# Side-chain chemistry at the interface with a bacterial NUDIX hydrolase

This site on a bacterial NUDIX hydrolase poses a problem of mixed chemistry. Acidic and basic side chains lie alongside aromatic and aliphatic ones, so a binder must cover nonpolar surface without leaving polar groups stranded. All binding outcomes here were predicted from modeled target–binder complexes, not measured.

Target sequence: MKNHVRTSVKAVIIQNNQILLQIKRDVLSQYAVLPGGGQHKGETLPEALRRECLEEINTDVEVGDLLFVRDYISDHHEFAEANGHVHELELLFACSLPEGYQPQAGEDPDPGQIGVSWVPLDQLDAVNLYPRVLRHYLLHLEDPQRPIYLGDVN

Starting 92-residue minibinder: MAKIYLKNIKYNKEDKYATAKFRLENDKGEYVDFYVFFDYNEAEGKWKIVRSIADKLLEFLETSGLASLDLEDIAEVLVEILEAEIKKLENQ

Structure prediction before any mutation:
Amino acid sequence: MKNHVRTSVKAVIIQNNQILLQIKRDVLSQYAVLPGGGQHKGETLPEALRRECLEEINTDVEVGDLLFVRDYISDHHEFAEANGHVHELELLFACSLPEGYQPQAGEDPDPGQIGVSWVPLDQLDAVNLYPRVLRHYLLHLEDPQRPIYLGDVN
Amino acid sequence: MAKIYLKNIKYNKEDKYATAKFRLENDKGEYVDFYVFFDYNEAEGKWKIVRSIADKLLEFLETSGLASLDLEDIAEVLVEILEAEIKKLENQ
């Protein structure tokens, strides 16, 4: 049986030196992630991202440039039995919001989501943004030498 | 009294993160296993919990007579156990 790699898309939405993040809670911690999720068969990447943003943050978005690509291979980072052998290929796009949007949950929020918030870019460590590598790269989007492919990172 | 102890750890020294399996056991020998993920926070100079897979822990606390245990207190103990183990690993 062939192993499955899931494709997911994430929205990087930055305004006024703040980024729009989903805030999530598990039993022992709180952390932040970018809005987005898995691509369905038959969708382009922008179509999947627009659907996920509607579901999770209750807005359409305009999908712009591809910023980053990463692999996430759970067996390389944690006990396999904890997360079940997951491999995601994740693509991160610059996105913009309609005027007047106020942070809010969508009709089908992710499990554990407790809010949607603007977070200052100098507070990404404080909110435990995942994947961790983005805490660095989101501060340097204007760097012409920044990598697009980030590797297998969490 | 109830006991918490480390069952296994995966420590990445270069990237300064760790994943650990813990067990909470009550006085009857009943127990639950759960998983906790830690990053080293450079600004604060300490290890912090950043994720967990602990839905079973919450269920166990509610069903085993341990509902009075505070999750914040449990989290503090988990960090203490992790930091002691990392100190041992770095001294080997």

In the starting model, the binder's fourth strand formed backbone hydrogen bonds with the target's D26 and S29, while its other strands met target residues 77–82, R132 and R135. Every mutation was in the binder, and each variant was compared with the working design, the best one so far.

## 1. Y17K and R51K

With Y17K and R51K, computed binding fell sharply. Binder Y17 had rested on the target's R132, and binder R51 on its Y31 and Y130. Lysine lacks both the ring and the flat guanidinium that suit such neighbors, but no reliable complex emerged to show which loss mattered.

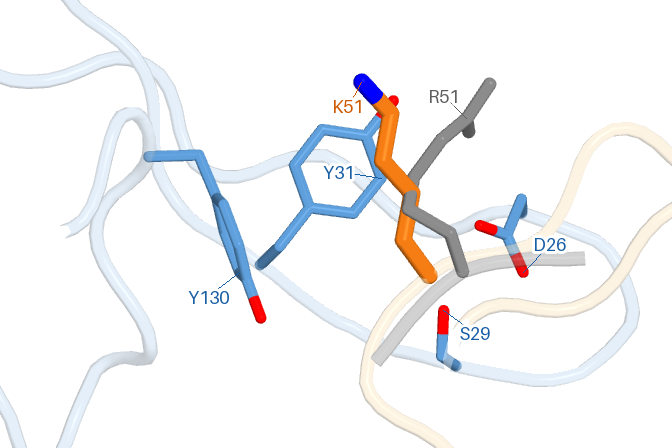
R51K near target D26, S29, Y31 and Y130, with the old side chain gray, the new one orange and target residues blue. Each close-up shows one of several predicted models, with close polar atoms joined by dashes; only those that persist from model to model count as bonds in the text.

## 2. V50R and L71Y

The variant carrying V50R and L71Y was expected to be a much weaker binder. Binder V50 had packed against the target's N128 and Y130, and binder L71 against its V27. Either larger replacement might have crowded the interface, although the placement was too uncertain to tell.

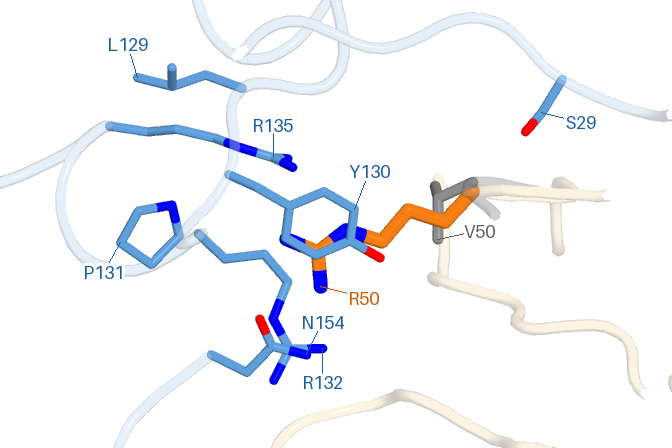
V50R, overlaid on the earlier design's pose, with target S29, Y130, R132 and R135.

## 3. L71E

L71E underperformed in silico. Leucine in the binder's second helix had covered the target's V27, whereas glutamate only grazed V27 and L28, and two contacts with target E78 also disappeared. A carboxylate probably made a poor partner for this aliphatic patch.

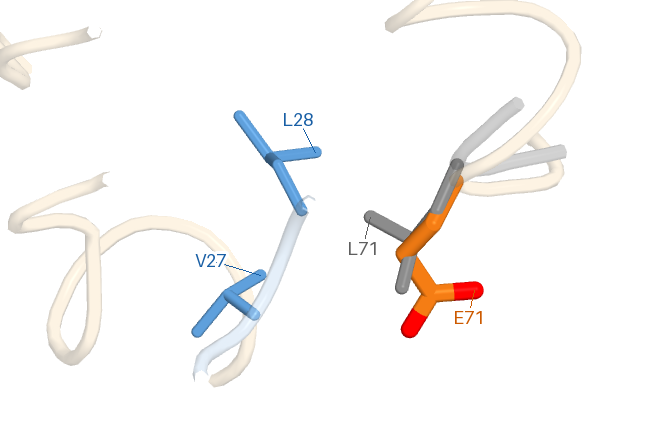
L71E beside target V27 and L28.

## 4. R51Y and I53Q

Combining R51Y with I53Q lowered computed binding greatly and left no dependable pose. The mutations replaced the arginine lying against the target's tyrosines and the isoleucine touching its A82. Position 51 had now figured in two large losses, though never alone.

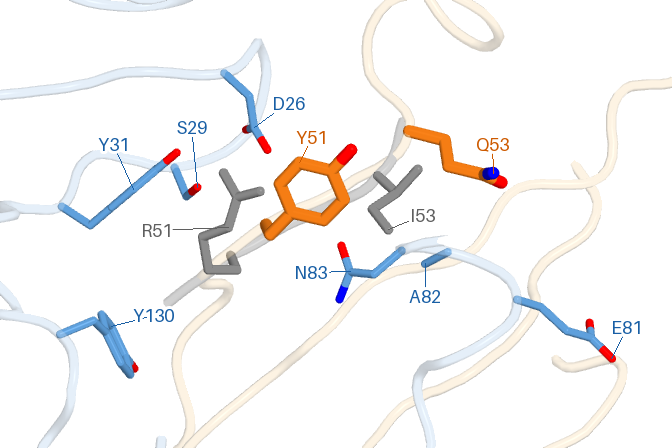
R51Y and I53Q with target Y31, A82, N83 and Y130.

## 5. D39E

D39E was expected to be a stronger binder and became the working design. Aspartate on the binder's third strand had formed salt bridges with the target's R132 and R135. Glutamate kept the R135 bridge, packed against R132 and hydrogen-bonded to target Y130, while binder K21 gained a bridge to target E81. The extra methylene plausibly extended the acid's reach while preserving a charge suited to the arginines.

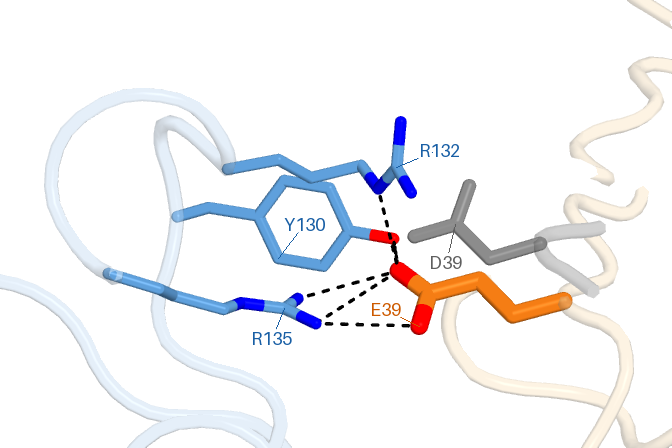
D39E with target Y130, R132 and R135.

## 6. R51E and A54V

Computed binding dropped steeply with R51E and A54V, and the binder could not be placed with confidence. R51E reversed the charge beside the target's Y31 and Y130, while A54V enlarged a loop residue touching its V27. Arginine 51 again appeared important, although crowding by valine remained possible.

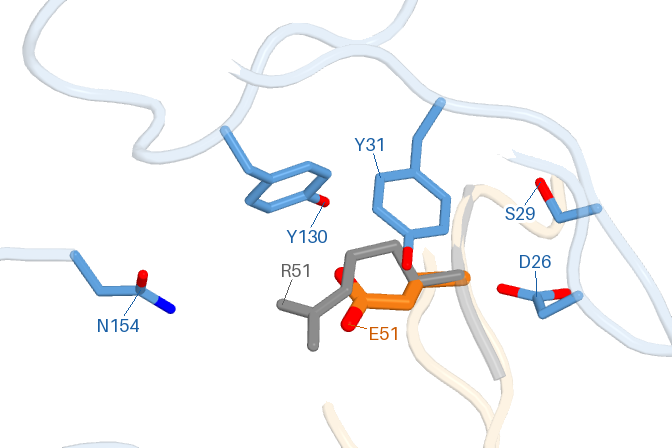
R51E, overlaid on the earlier design's pose, with target D26, S29, Y31 and Y130.

## 7. D55L and L71V

D55L with L71V was predicted to be a weaker binder. Binder position 55 only brushed the target's V27 before and after, but shortening L71 gave up its packing there. Binder K10 also lost contacts with target E78 and F79. Hydrophobicity alone seemed insufficient at position 71, where leucine's length may have mattered.

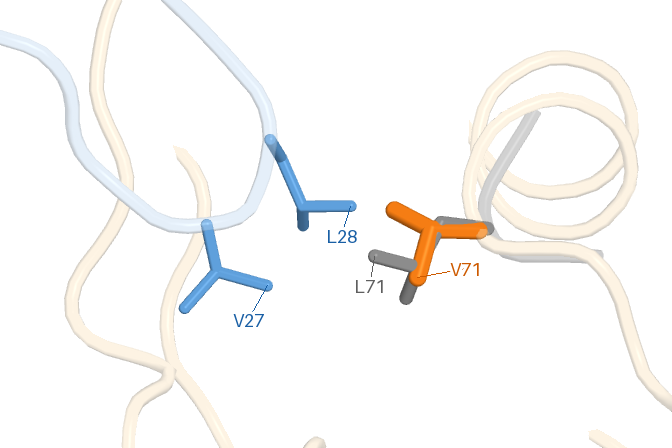
L71V beside target V27 and L28.

## 8. V50T and I53K

The pair V50T and I53K outperformed in silico, and both were carried forward. Threonine, shaped much like valine, retained the backbone bond to the target's S29 and the packing on N128, adding packing and a hydrogen bond with Y130. Lysine exchanged isoleucine's contact with target A82 for a hydrogen bond to N83. Either new polar interaction could have contributed.

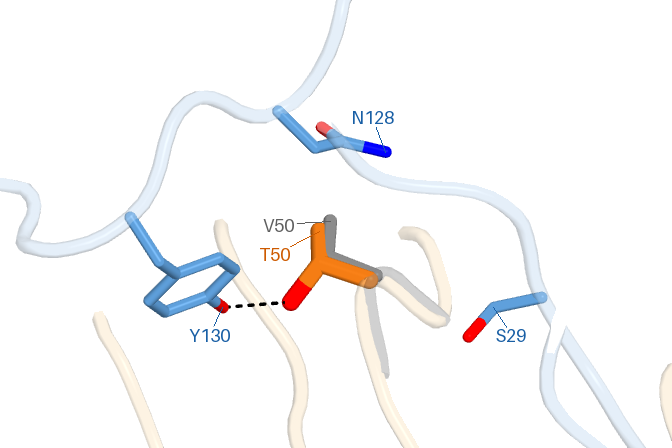
V50T with target S29, N128 and Y130.

## 9. N8R and T19S

N8R and T19S left computed binding about level and were not retained. Arginine on the binder's first strand still contacted the target's F79 and added a salt bridge to its E81. Serine, lacking threonine's methyl, no longer packed against F79. The effects may have canceled, or both may have been small.

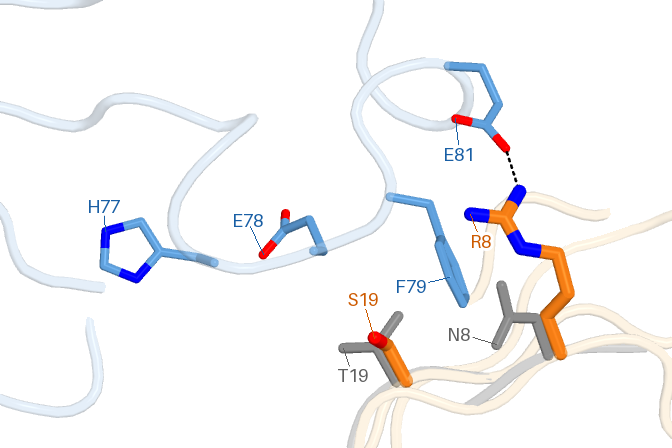
N8R and T19S with target H77, E78, F79 and E81.

## 10. T19S and F34Y

Together, T19S and F34Y underperformed by a wide margin in silico. Serine again lost the target's F79, as did binder N8 and Y35, and tyrosine did not keep phenylalanine's faint contact with target L28. Since T19S had been tolerated beside N8R, the cause may have been F34Y or the absence of that arginine.

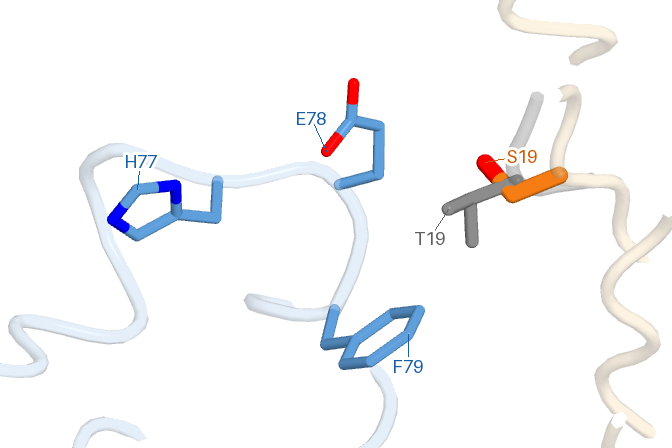
T19S with target H77, E78 and F79.

## 11. E39Y and L78D

Computed binding went down with E39Y and L78D. Tyrosine surrendered the acid's bonds to the target's Y130 and R135 and merely skimmed D125 and R132. Binder position 78 stayed marginal to target L28. Losing the carboxylate was the more evident explanation, though aspartate could also have unsettled the binder's second helix.

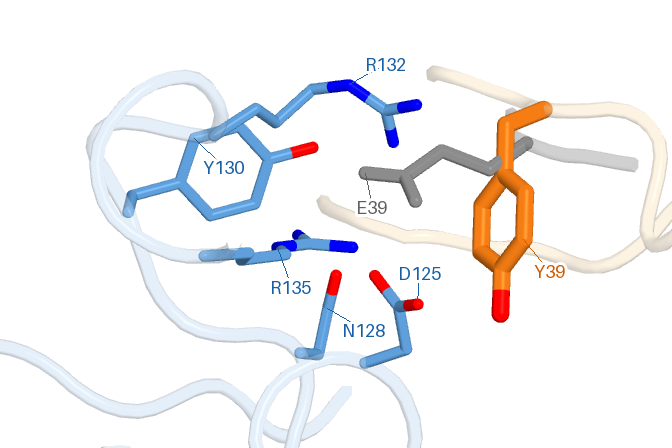
E39Y with target D125, Y130, R132 and R135.

## 12. N8K and D55S

N8K with D55S performed about as well in silico as the working design, which was kept. Lysine touched the target's F79 as asparagine had, and serine remained at the fringe of its V27. Both binder positions seemed permissive.

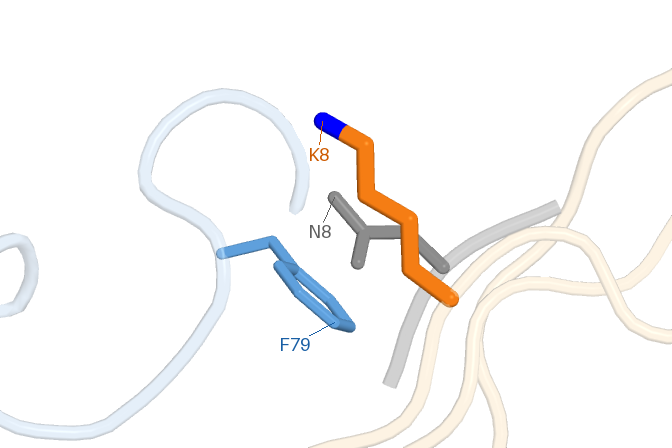
N8K beside target F79.

## 13. D15E and F37W

Computed binding went up with D15E and F37W, making this variant the working design. In a binder loop, aspartate had scarcely reached the target's R132, whereas the longer glutamate formed a salt bridge and a backbone hydrogen bond with it. Tryptophan preserved phenylalanine's packing on target E78 and added a hydrogen bond, presumably through its indole NH. Their contributions were not separated.

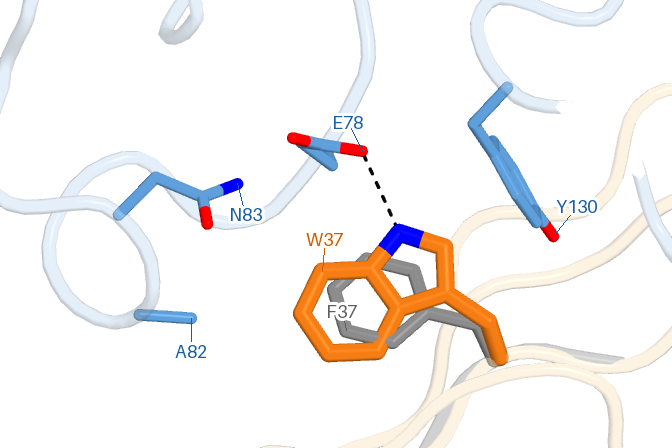
F37W with target E78, A82, N83 and Y130.

## 14. N8R and K16R

N8R and K16R made no appreciable difference to computed binding and were set aside. Arginine 8 lay against the target's F79, this time without bridging to E81, and binder position 16 had no persistent target contact with either side chain.

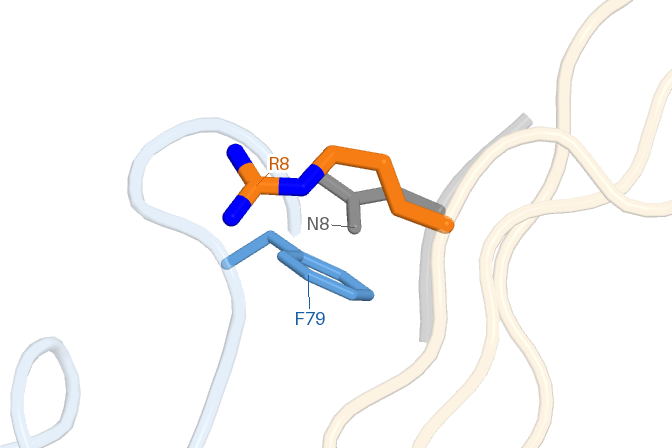
N8R beside target F79.

## 15. I9V and E39K

With I9V and E39K, the design was expected to be a far weaker binder. Lysine lost the salt bridges to the target's R132 and R135 and the hydrogen bond to Y130. Binder E15 and W37 also lost hydrogen bonds. Repulsion from the arginines was the likely cause, since I9V removed only a glancing contact with target F79, though it was not tested alone.

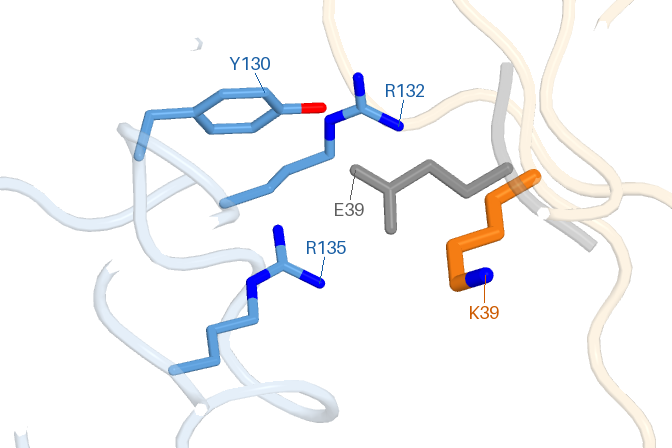
E39K with target Y130, R132 and R135.

## 16. K21H and S52T

K21H with S52T underperformed in silico. Histidine kept lysine's packing on the target's F79. Threonine preserved serine's bonds to target D26 but lost the hydrogen bond to the backbone of L28, perhaps because its methyl constrained the hydroxyl. Binder E15 and T19 also lost contacts, so the cause remained uncertain.

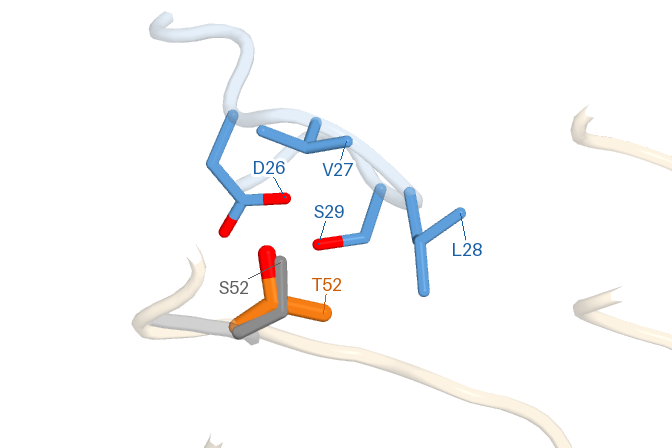
S52T with target D26, V27, L28 and S29.

## What the predictions favor

The best design was variant 13, which carried D15E, F37W, D39E, V50T and I53K. It was expected to be a much stronger binder than the start, and its interface was modeled with confidence, although the bond from binder K53 to target N83 was no longer present.

Final sequence: MAKIYLKNIKYNKEEKYATAKFRLENDKGEYVDFYVWFEYNEAEGKWKITRSKADKLLEFLETSGLASLDLEDIAEVLVEILEAEIKKLENQ

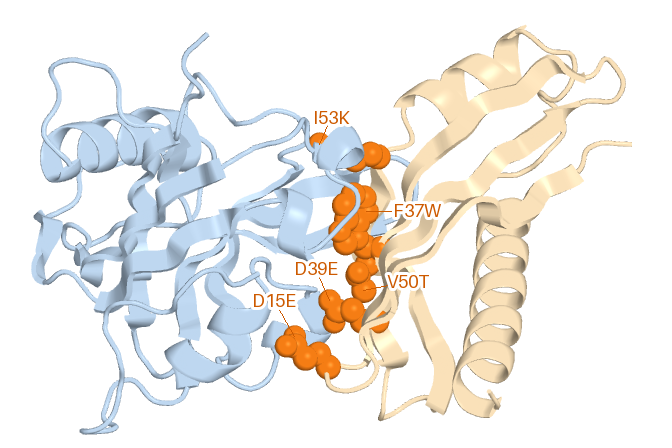
The final complex, with the target pale blue, the binder pale orange and side chains differing from the start as orange spheres.

The predictions favored a binder strand paired with the target's D26 and S29, bearing small hydroxyl side chains (T50 and S52) on either side of R51, which lay against target Y31 and Y130. The target's R132 and R135 were best met by glutamate at binder position 39, supported by E15 at R132. Around target residues 78–82, the favored arrangement combined hydrogen-bonding aromatics, Y35 and W37, with packing from K10, T19 and K21. Target V27 suited leucine at binder position 71, while positions 8, 16 and 55 appeared to leave room for variation.

The predictions argued against an acid at binder position 71. Less certainly, because these mutations came in pairs, they disfavored replacing R51, removing or reversing the charge at 39, enlarging 50 or 52, and changing the size of L71.